# Side-chain preferences of a nanobody designed against ribosomal protein S8

The target is ribosomal protein S8 from Histionidae, a component of the small ribosomal subunit. Its binding site consists mainly of strands and adjoining loops, with a hydrophobic centre and a polar rim.

Target sequence: MTQIQSIQSLMSNIKQGQKNNLLSVDIIYSKLNFDILNVLYEEGYIRDFEKKTNKKNQDIINVRLKYYNNTSAIKNIQRVINQHISLKLLNQIDLGLVTYILSTSKGIFSGKEAKRLNLGGTVLLIIW

Starting nanobody: QLQLVESGGGLVQAGGSLRLSCTASGSAFAMGWFRQGPGKEREFVAVINVKSGRDYYVDSVKGRFTISRDNAKNTLYLQMNSLKSEDTAVYYCAAGDASDVYSMYWGKGTRVTVSS

Folding the sequences together gives this model.
């Protein structure tokens, strides 16, 4: 599964699940999706996630969706392609308006955590 | 409770320019512009750090749009140049509380229509 297909599947399933007020959604397992979900969990956008196997012996991630003040915790997820954000720019962005998810040399991190680790990277997603 | 009021939308020909304004009723930590095209989901366009003045843009508007802020007037601007038909949307001003990632304030929106 390509990186683009993996991320698009994650985005679609989460957005549809939140729109329909579901308690959880299942996402096909990939390392990339697992790492993205860990960032979402750490930033407080989802309640929990767990790798498991469905009835067809396929690896999945069950994602437990979060709702806040009678609305979804995730309003939207926007895919960003090939947009680099340097450490210099990241240090100057002091914003709580959106959460950036970056691919860095050390892995997948939020913009906030990448700043703490002194890493720039490529923006994969913007979440609000 | 923060209130945001946009203005400056309208009809403009492709290649033209338009400046949007957003006046906030109080202090925000971060402000930005989002847009929603016909039949599409709301998307992020640009953000500015209120204190430092540093900005960030999605690639589709980079080089054509400039976000700025007049701190004395508590007003956010979006200068839109070289407009294209795909820029047609309702443009929303947004402001966030950095202490609560789920508390985001929105304006009512201002419509921009780009005709050929």
């Amino acid at each position: 599964m390509t990186q683009i297909q993996s991320i698009q599947s994650l985005m679609s399933n989460i957005k549809q699940g939140q729109k329909n007020n579901l308690l959880s959604v299942d996402i096909i397992y990939s390392k990339l999706n697992f790492d993205i979900l860990n960032v979402l969990y750490e930033e407080g956008y989802i309640r929990d996630f767990e790798k498991k196997t469905n009835k067809k012996n396929q690896d999945i991630i069950n994602v437990r969706l979060k709702y806040y003040n009678n609305t979804s915790a995730i309003k939207n997820i926007q895919r960003v392609i090939n947009q680099h954000i340097s450490l210099k720019l990241l240090n100057q962005i002091d914003l709580g308006l959106v959460t950036y998810i970056l691919s860095t040399s050390k892995g997948i991190f939020s913009g906030k955590e990448a700043k703490r680790l002194n890493l720039g990277g490529t923006v994969l997603l913007i979440i609000w | 409770q923060l209130q945001l009021v946009e203005s400056g939308g309208g009809l403009v020909q492709a290649g033209g320019s338009l400046r949007l304004s957003c006046t906030a009723s109080g202090s925000a930590f971060a402000m930005g512009w989002f847009r929603q095209g016909p039949g599409k989901e709301r998307e992020f366009v640009a953000v500015i750090n209120v204190k430092s003045g540093r900005d960030y843009y999605v690639d589709s508007v980079k080089g054509r749009f400039t976000i700025s802020r007049d701190n004395a007037k508590n007003t956010l601007y979006l200068q839109m140049n070289s407009l294209k038909s795909e820029d047609t949307a309702v443009y929303y001003c947004a402001a966030g509380d950095a202490s609560d990632v789920y508390s985001m304030y929105w304006g009512k929106g201002t419509r921009v229509t780009v005709s050929s």

Both chains are numbered sequentially, without an antibody scheme. Initially, binder F34, F44, V47, M104 and W106 cover target L97, V98, I126 and W128, while binder F29, N49 and R54 meet the target loop around Q92 and D94. All structures and binding effects are computed rather than measured. Each candidate is built from, and compared with, the best design so far, the incumbent.

## 1. K51A/Y102F/M104K

K51A/Y102F/M104K is predicted to weaken binding greatly, and yields no reliable pose. Binder K51 has no stable contact to lose, but F102 lacks the hydroxyl likely responsible for a hydrogen bond to the target G44 backbone, and K104 brings a charge to where methionine covers target L97 and W128. Their contributions cannot be separated.

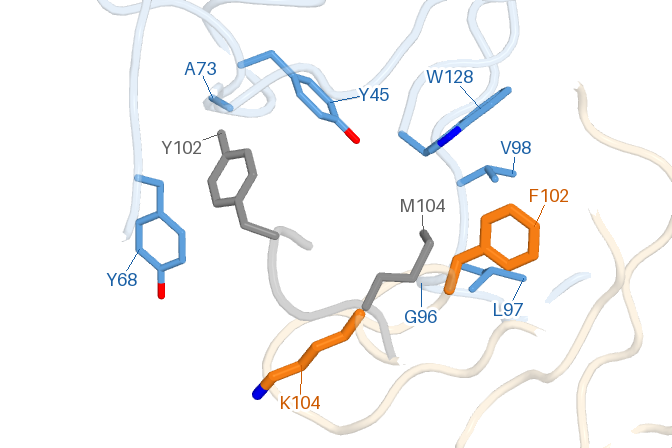
Y102F and M104K are overlaid on the earlier pose near target Y45, Y68, L97 and W128, with old side chains gray, new ones orange and target residues blue. Dashes in these pictures mark polar contacts in a single prediction; the description keeps to bonds found in a majority of the models.

## 2. N49L

When N49L is applied, predicted binding falls sharply. Binder N49 rests against target D94, whereas the leucine variant cannot be placed with confidence. Leucine is similar in size, so the loss of polarity beside an acidic residue is a plausible cause.

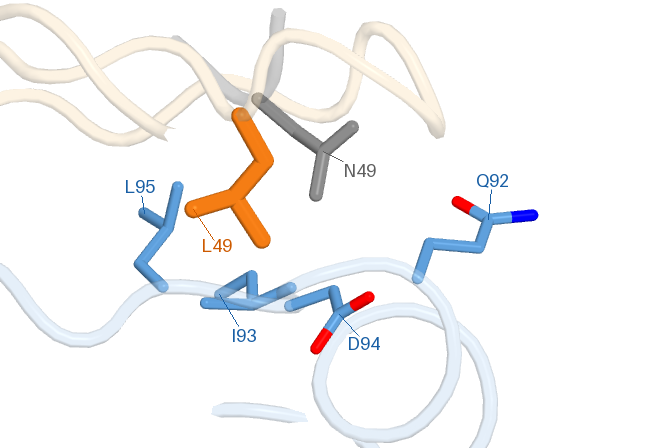
N49L is overlaid on the earlier pose beside target Q92 to L95.

## 3. N49H

The computed effect of N49H on binding is detrimental. Histidine retains polarity near target D94, but no dependable pose emerges, suggesting that its ring is a poor substitute for the compact amide.

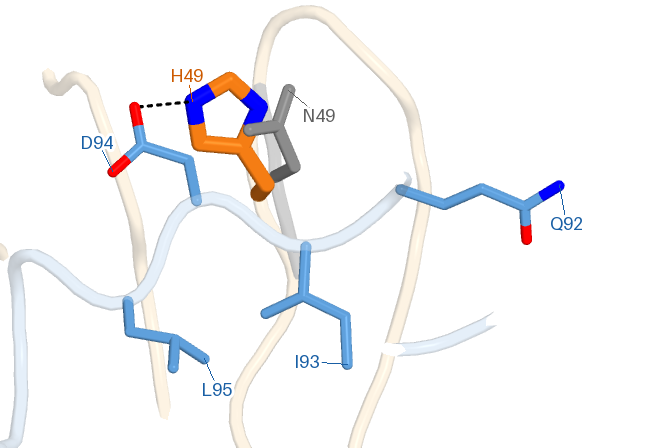
N49H is shown with target Q92 to L95.

## 4. N49K

Variant N49K is classed as lowering predicted affinity. Lysine could in principle pair with target D94, yet the model is too uncertain to support such a salt bridge. Its length may outweigh any benefit of charge.

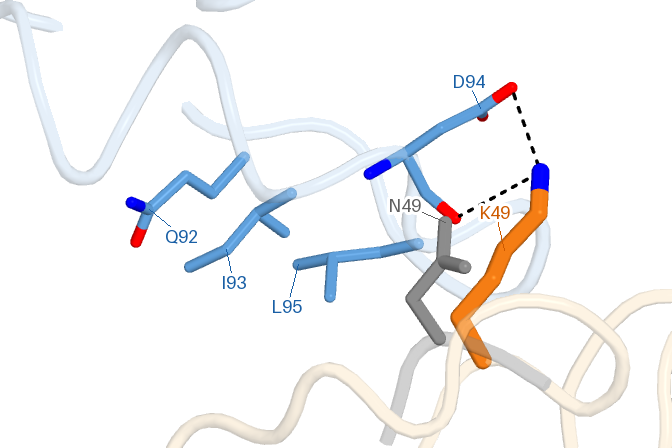
N49K is shown with target Q92 to L95.

## 5. G32K

Incorporating G32K is expected to reduce affinity severely. Binder G32 only grazes target L97, and the variant has no well-defined placement. A long, charged side chain probably cannot be accommodated beside this hydrophobic residue.

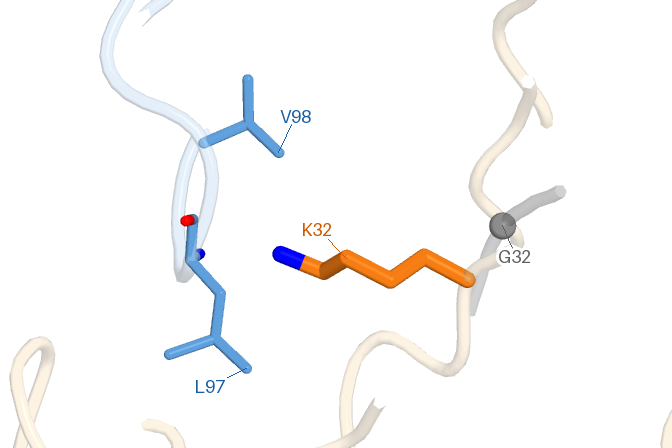
G32K appears beside target L97 and V98.

## 6. A94I

A94I is predicted to weaken binding. Binder A94 makes marginal contact with target L97, and although isoleucine offers more hydrophobic surface, the pose becomes uncertain. There may be little room beyond a methyl group.

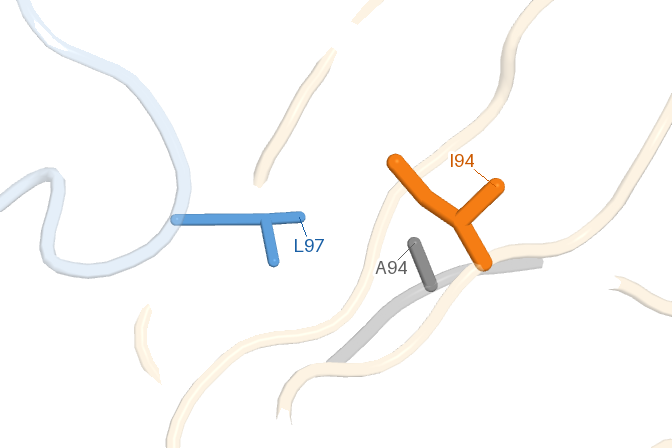
A94I appears beside target L97.

## 7. A94V

With A94V applied, modelled binding weakens. Valine is smaller than isoleucine but likewise gives no trustworthy arrangement against target L97, consistent with a tight limit on size or branching.

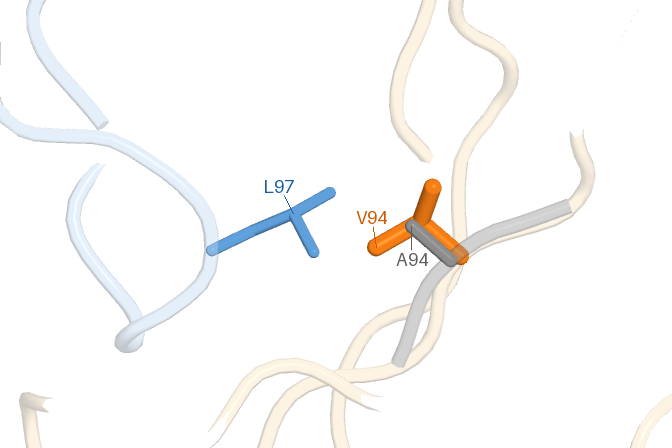
A94V appears beside target L97.

## 8. N49F

The predicted effect of N49F is strongly detrimental. A large nonpolar ring replaces the amide next to target D94, and the binding geometry is unresolved. As with leucine, the penalty exceeds that of the polar replacements.

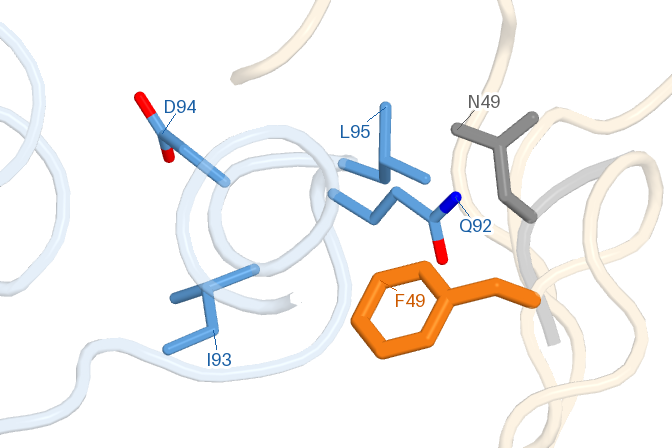
N49F is drawn with target Q92 to L95.

## 9. G96P

Variant G96P is computed to be strongly affinity-lowering. Binder G96 lies just within reach of target L97, while the proline variant lacks a credible pose. Proline adds bulk and restricts the backbone, either of which could disturb this close approach.

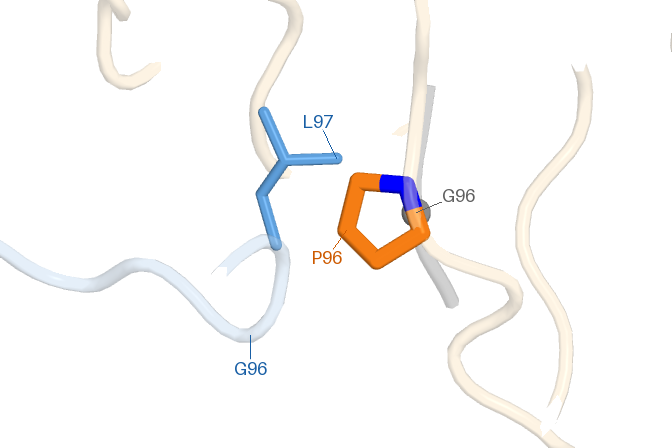
Binder G96P is overlaid on the earlier pose beside target G96 and L97.

## 10. F29Y

Incorporating F29Y is expected to boost affinity, and this candidate becomes the incumbent. The ring exchanges its contact with target D94 for one with target G96, which binder A30 now also meets, while binder Y102 loses its packing against target G44. No hydrogen bond appears for the added hydroxyl, so the benefit may come from a reseating of the binder loop.

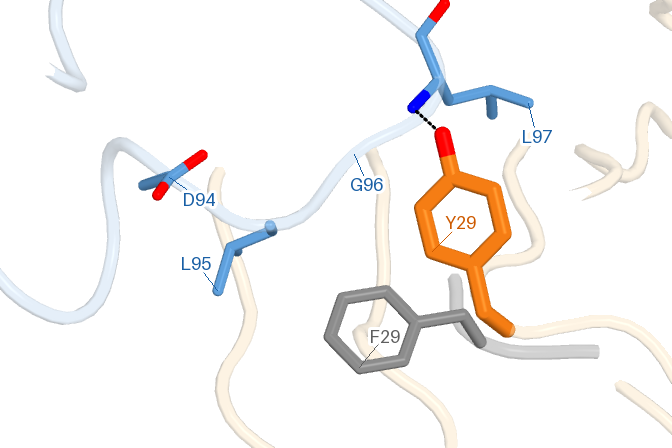
F29Y is shown with target D94 to L97.

## 11. G96F

G96F is predicted to weaken binding greatly. The light contact of binder G96 with target L97 gives way to an unreliable pose. Although phenylalanine suits leucine chemically, its rigid ring probably crowds the interface.

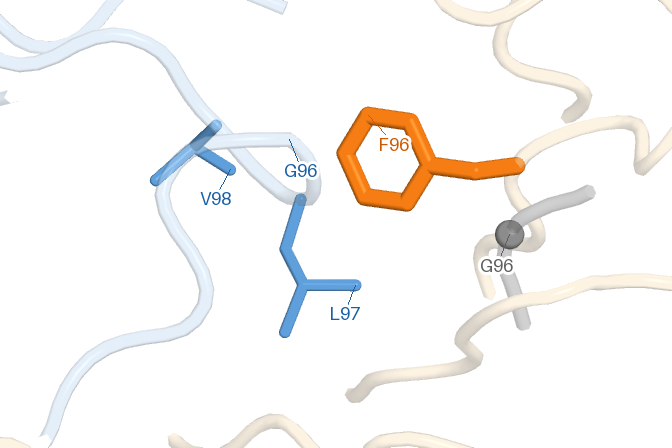
Binder G96F is drawn with target G96, L97 and V98.

## 12. N49W/R54H/A94L

When N49W/R54H/A94L is applied, computed binding drops steeply. In the incumbent, binder N49 packs against target L95 and hydrogen-bonds to its backbone, R54 meets target Q92, and A94 skims target L97. The variant cannot be positioned reliably. Earlier results cast suspicion on positions 49 and 94, but no substitution is isolated here.

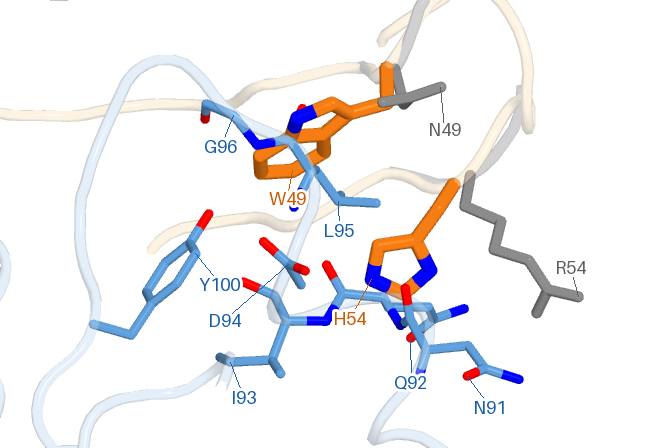
R54H and N49W are overlaid on the earlier pose near target N91 to G96 and Y100.

## 13. A94I

The predicted effect of A94I, now alongside Y29, is strongly detrimental. Again no convincing pose replaces the slight contact with target L97, so the apparent size limit persists in this background.

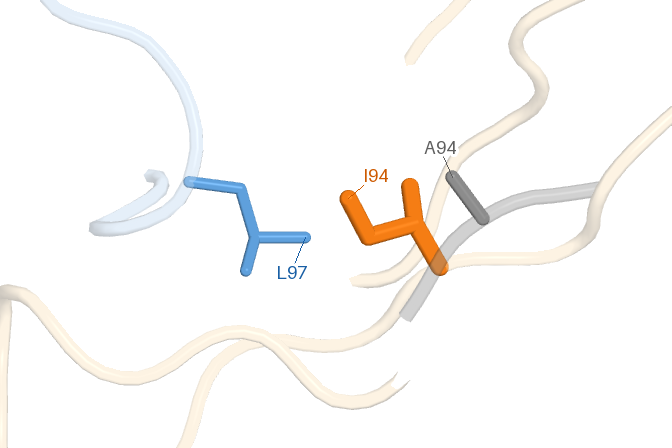
A94I is shown next to target L97.

## 14. M104W

Variant M104W is modelled as affinity-lowering. Tryptophan keeps methionine's contacts with target L97 and W128. Elsewhere, binder Y29 gains a hydrogen bond to the target G96 backbone, and binder A30 loses contact with that residue. These exchanges do not clearly explain the decline.

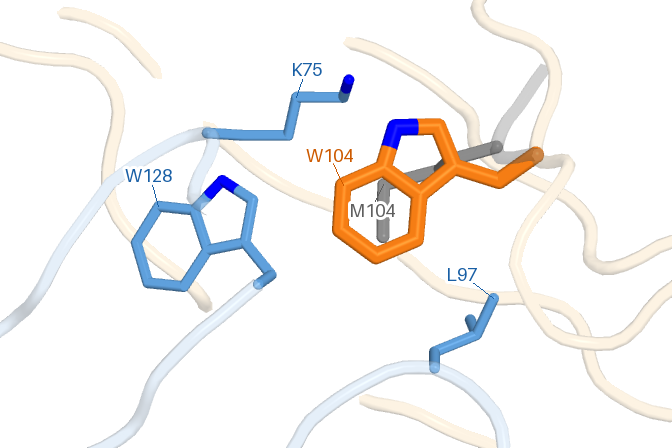
M104W is drawn with target K75, L97 and W128.

## 15. D55T/Y56Q/Y102P

Incorporating D55T/Y56Q/Y102P is expected to boost affinity substantially, and all three substitutions join F29Y in the incumbent. Binder Y56 hydrogen-bonds to target Q83 and lies against I85 and Y100; Q56 retains the Y100 contact and bonds instead to the target Q92 backbone. Binder T55, like the aspartate, only brushes target Q92 and L95, but carries no charge. Binder P102 gives up a hydrogen bond to the target G44 backbone and packing against Y68 and A73, keeping only a faint contact with Y68.

Binder R54 also shifts from target Q92 to L95, and binder D59 loses a backbone hydrogen bond to target Q83. A better fit to the target loop may outweigh these losses, although no single substitution can be credited.

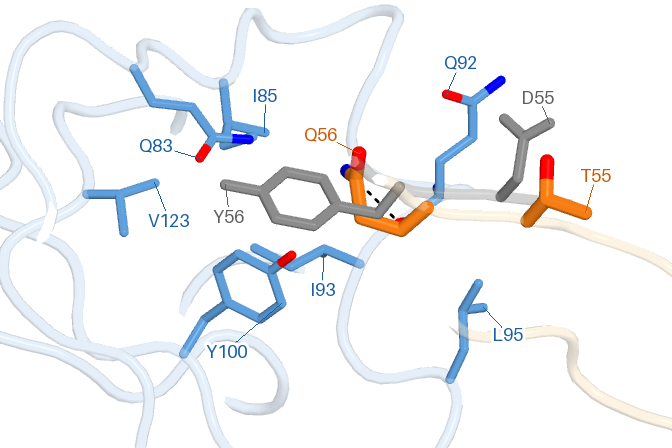
Y56Q and D55T are shown with target residues including Q83, I85, Q92, L95 and Y100.

## 16. G96R

G96R is predicted to weaken binding. Where glycine scarcely reaches target L97, arginine packs against it and hydrogen-bonds to the backbone of target G96 and L97. Binder Y29 also gains a bond to the target G96 backbone, and binder F34 reaches target L97. The added contacts do not account for the result; strain or the cost of burying a charge might.

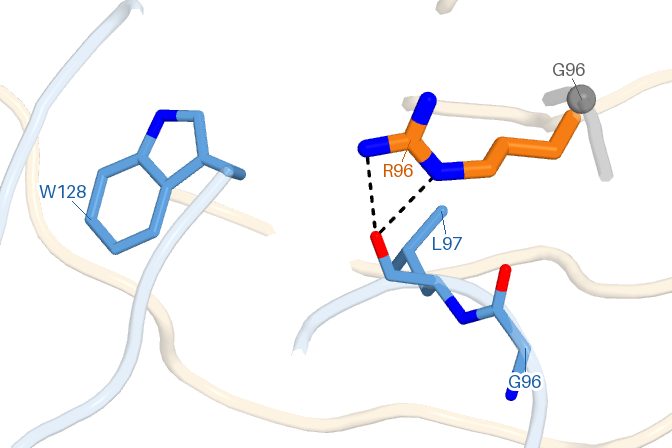
Binder G96R appears with target G96, L97 and W128.

## 17. N49I

When N49I is applied, predicted binding deteriorates sharply. Isoleucine rests against target D94, forfeiting asparagine's packing and hydrogen bond at target L95. Binder F44, V47 and R54 lose contact with target I126, L95 and N91 respectively, and R54 approaches the like charge of target K115. These dispersed changes suggest that N49 helps align the wider interface.

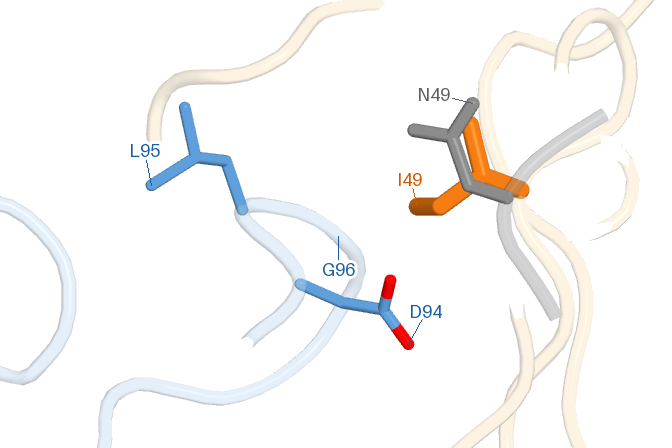
N49I is shown with target D94, L95 and G96.

## The preferred design and its interface

Candidate 15, carrying F29Y/D55T/Y56Q/Y102P, ranks highest, with a confidently modelled interface and far better predicted binding than the start.

Final sequence: QLQLVESGGGLVQAGGSLRLSCTASGSAYAMGWFRQGPGKEREFVAVINVKSGRTQYVDSVKGRFTISRDNAKNTLYLQMNSLKSEDTAVYYCAAGDASDVPSMYWGKGTRVTVSS

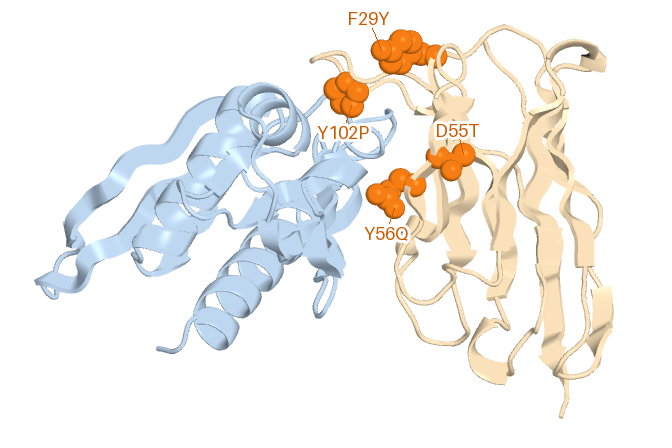
The final complex is shown with the target pale blue, the binder pale orange and side chains that differ from the start as orange spheres.

The predictions favor a hydrophobic centre, with aromatic binder residues F34, F44 and W106 over the patch formed by target V98, I126 and W128, and binder V47 and M104 against target L97. Flexible methionine is preferred to tryptophan at position 104. Around this centre, binder E41 forms a salt bridge with target K15, and the backbones of binder R42, F44 and Y57 hydrogen-bond to target N76, Q78 and Q83. Apart from M104, these positions are untested by substitution.

Along the target loop, the models favor a compact amide at binder position 49 and tyrosine over phenylalanine at 29, although Y29 shows no steady contact in the final complex. Binder T55, Q56 and P102 are favored as a set. The changes to avoid are nonpolar or larger residues at binder position 49 and added bulk at binder G32, A94 and G96, where small residues appear to leave room for target L97.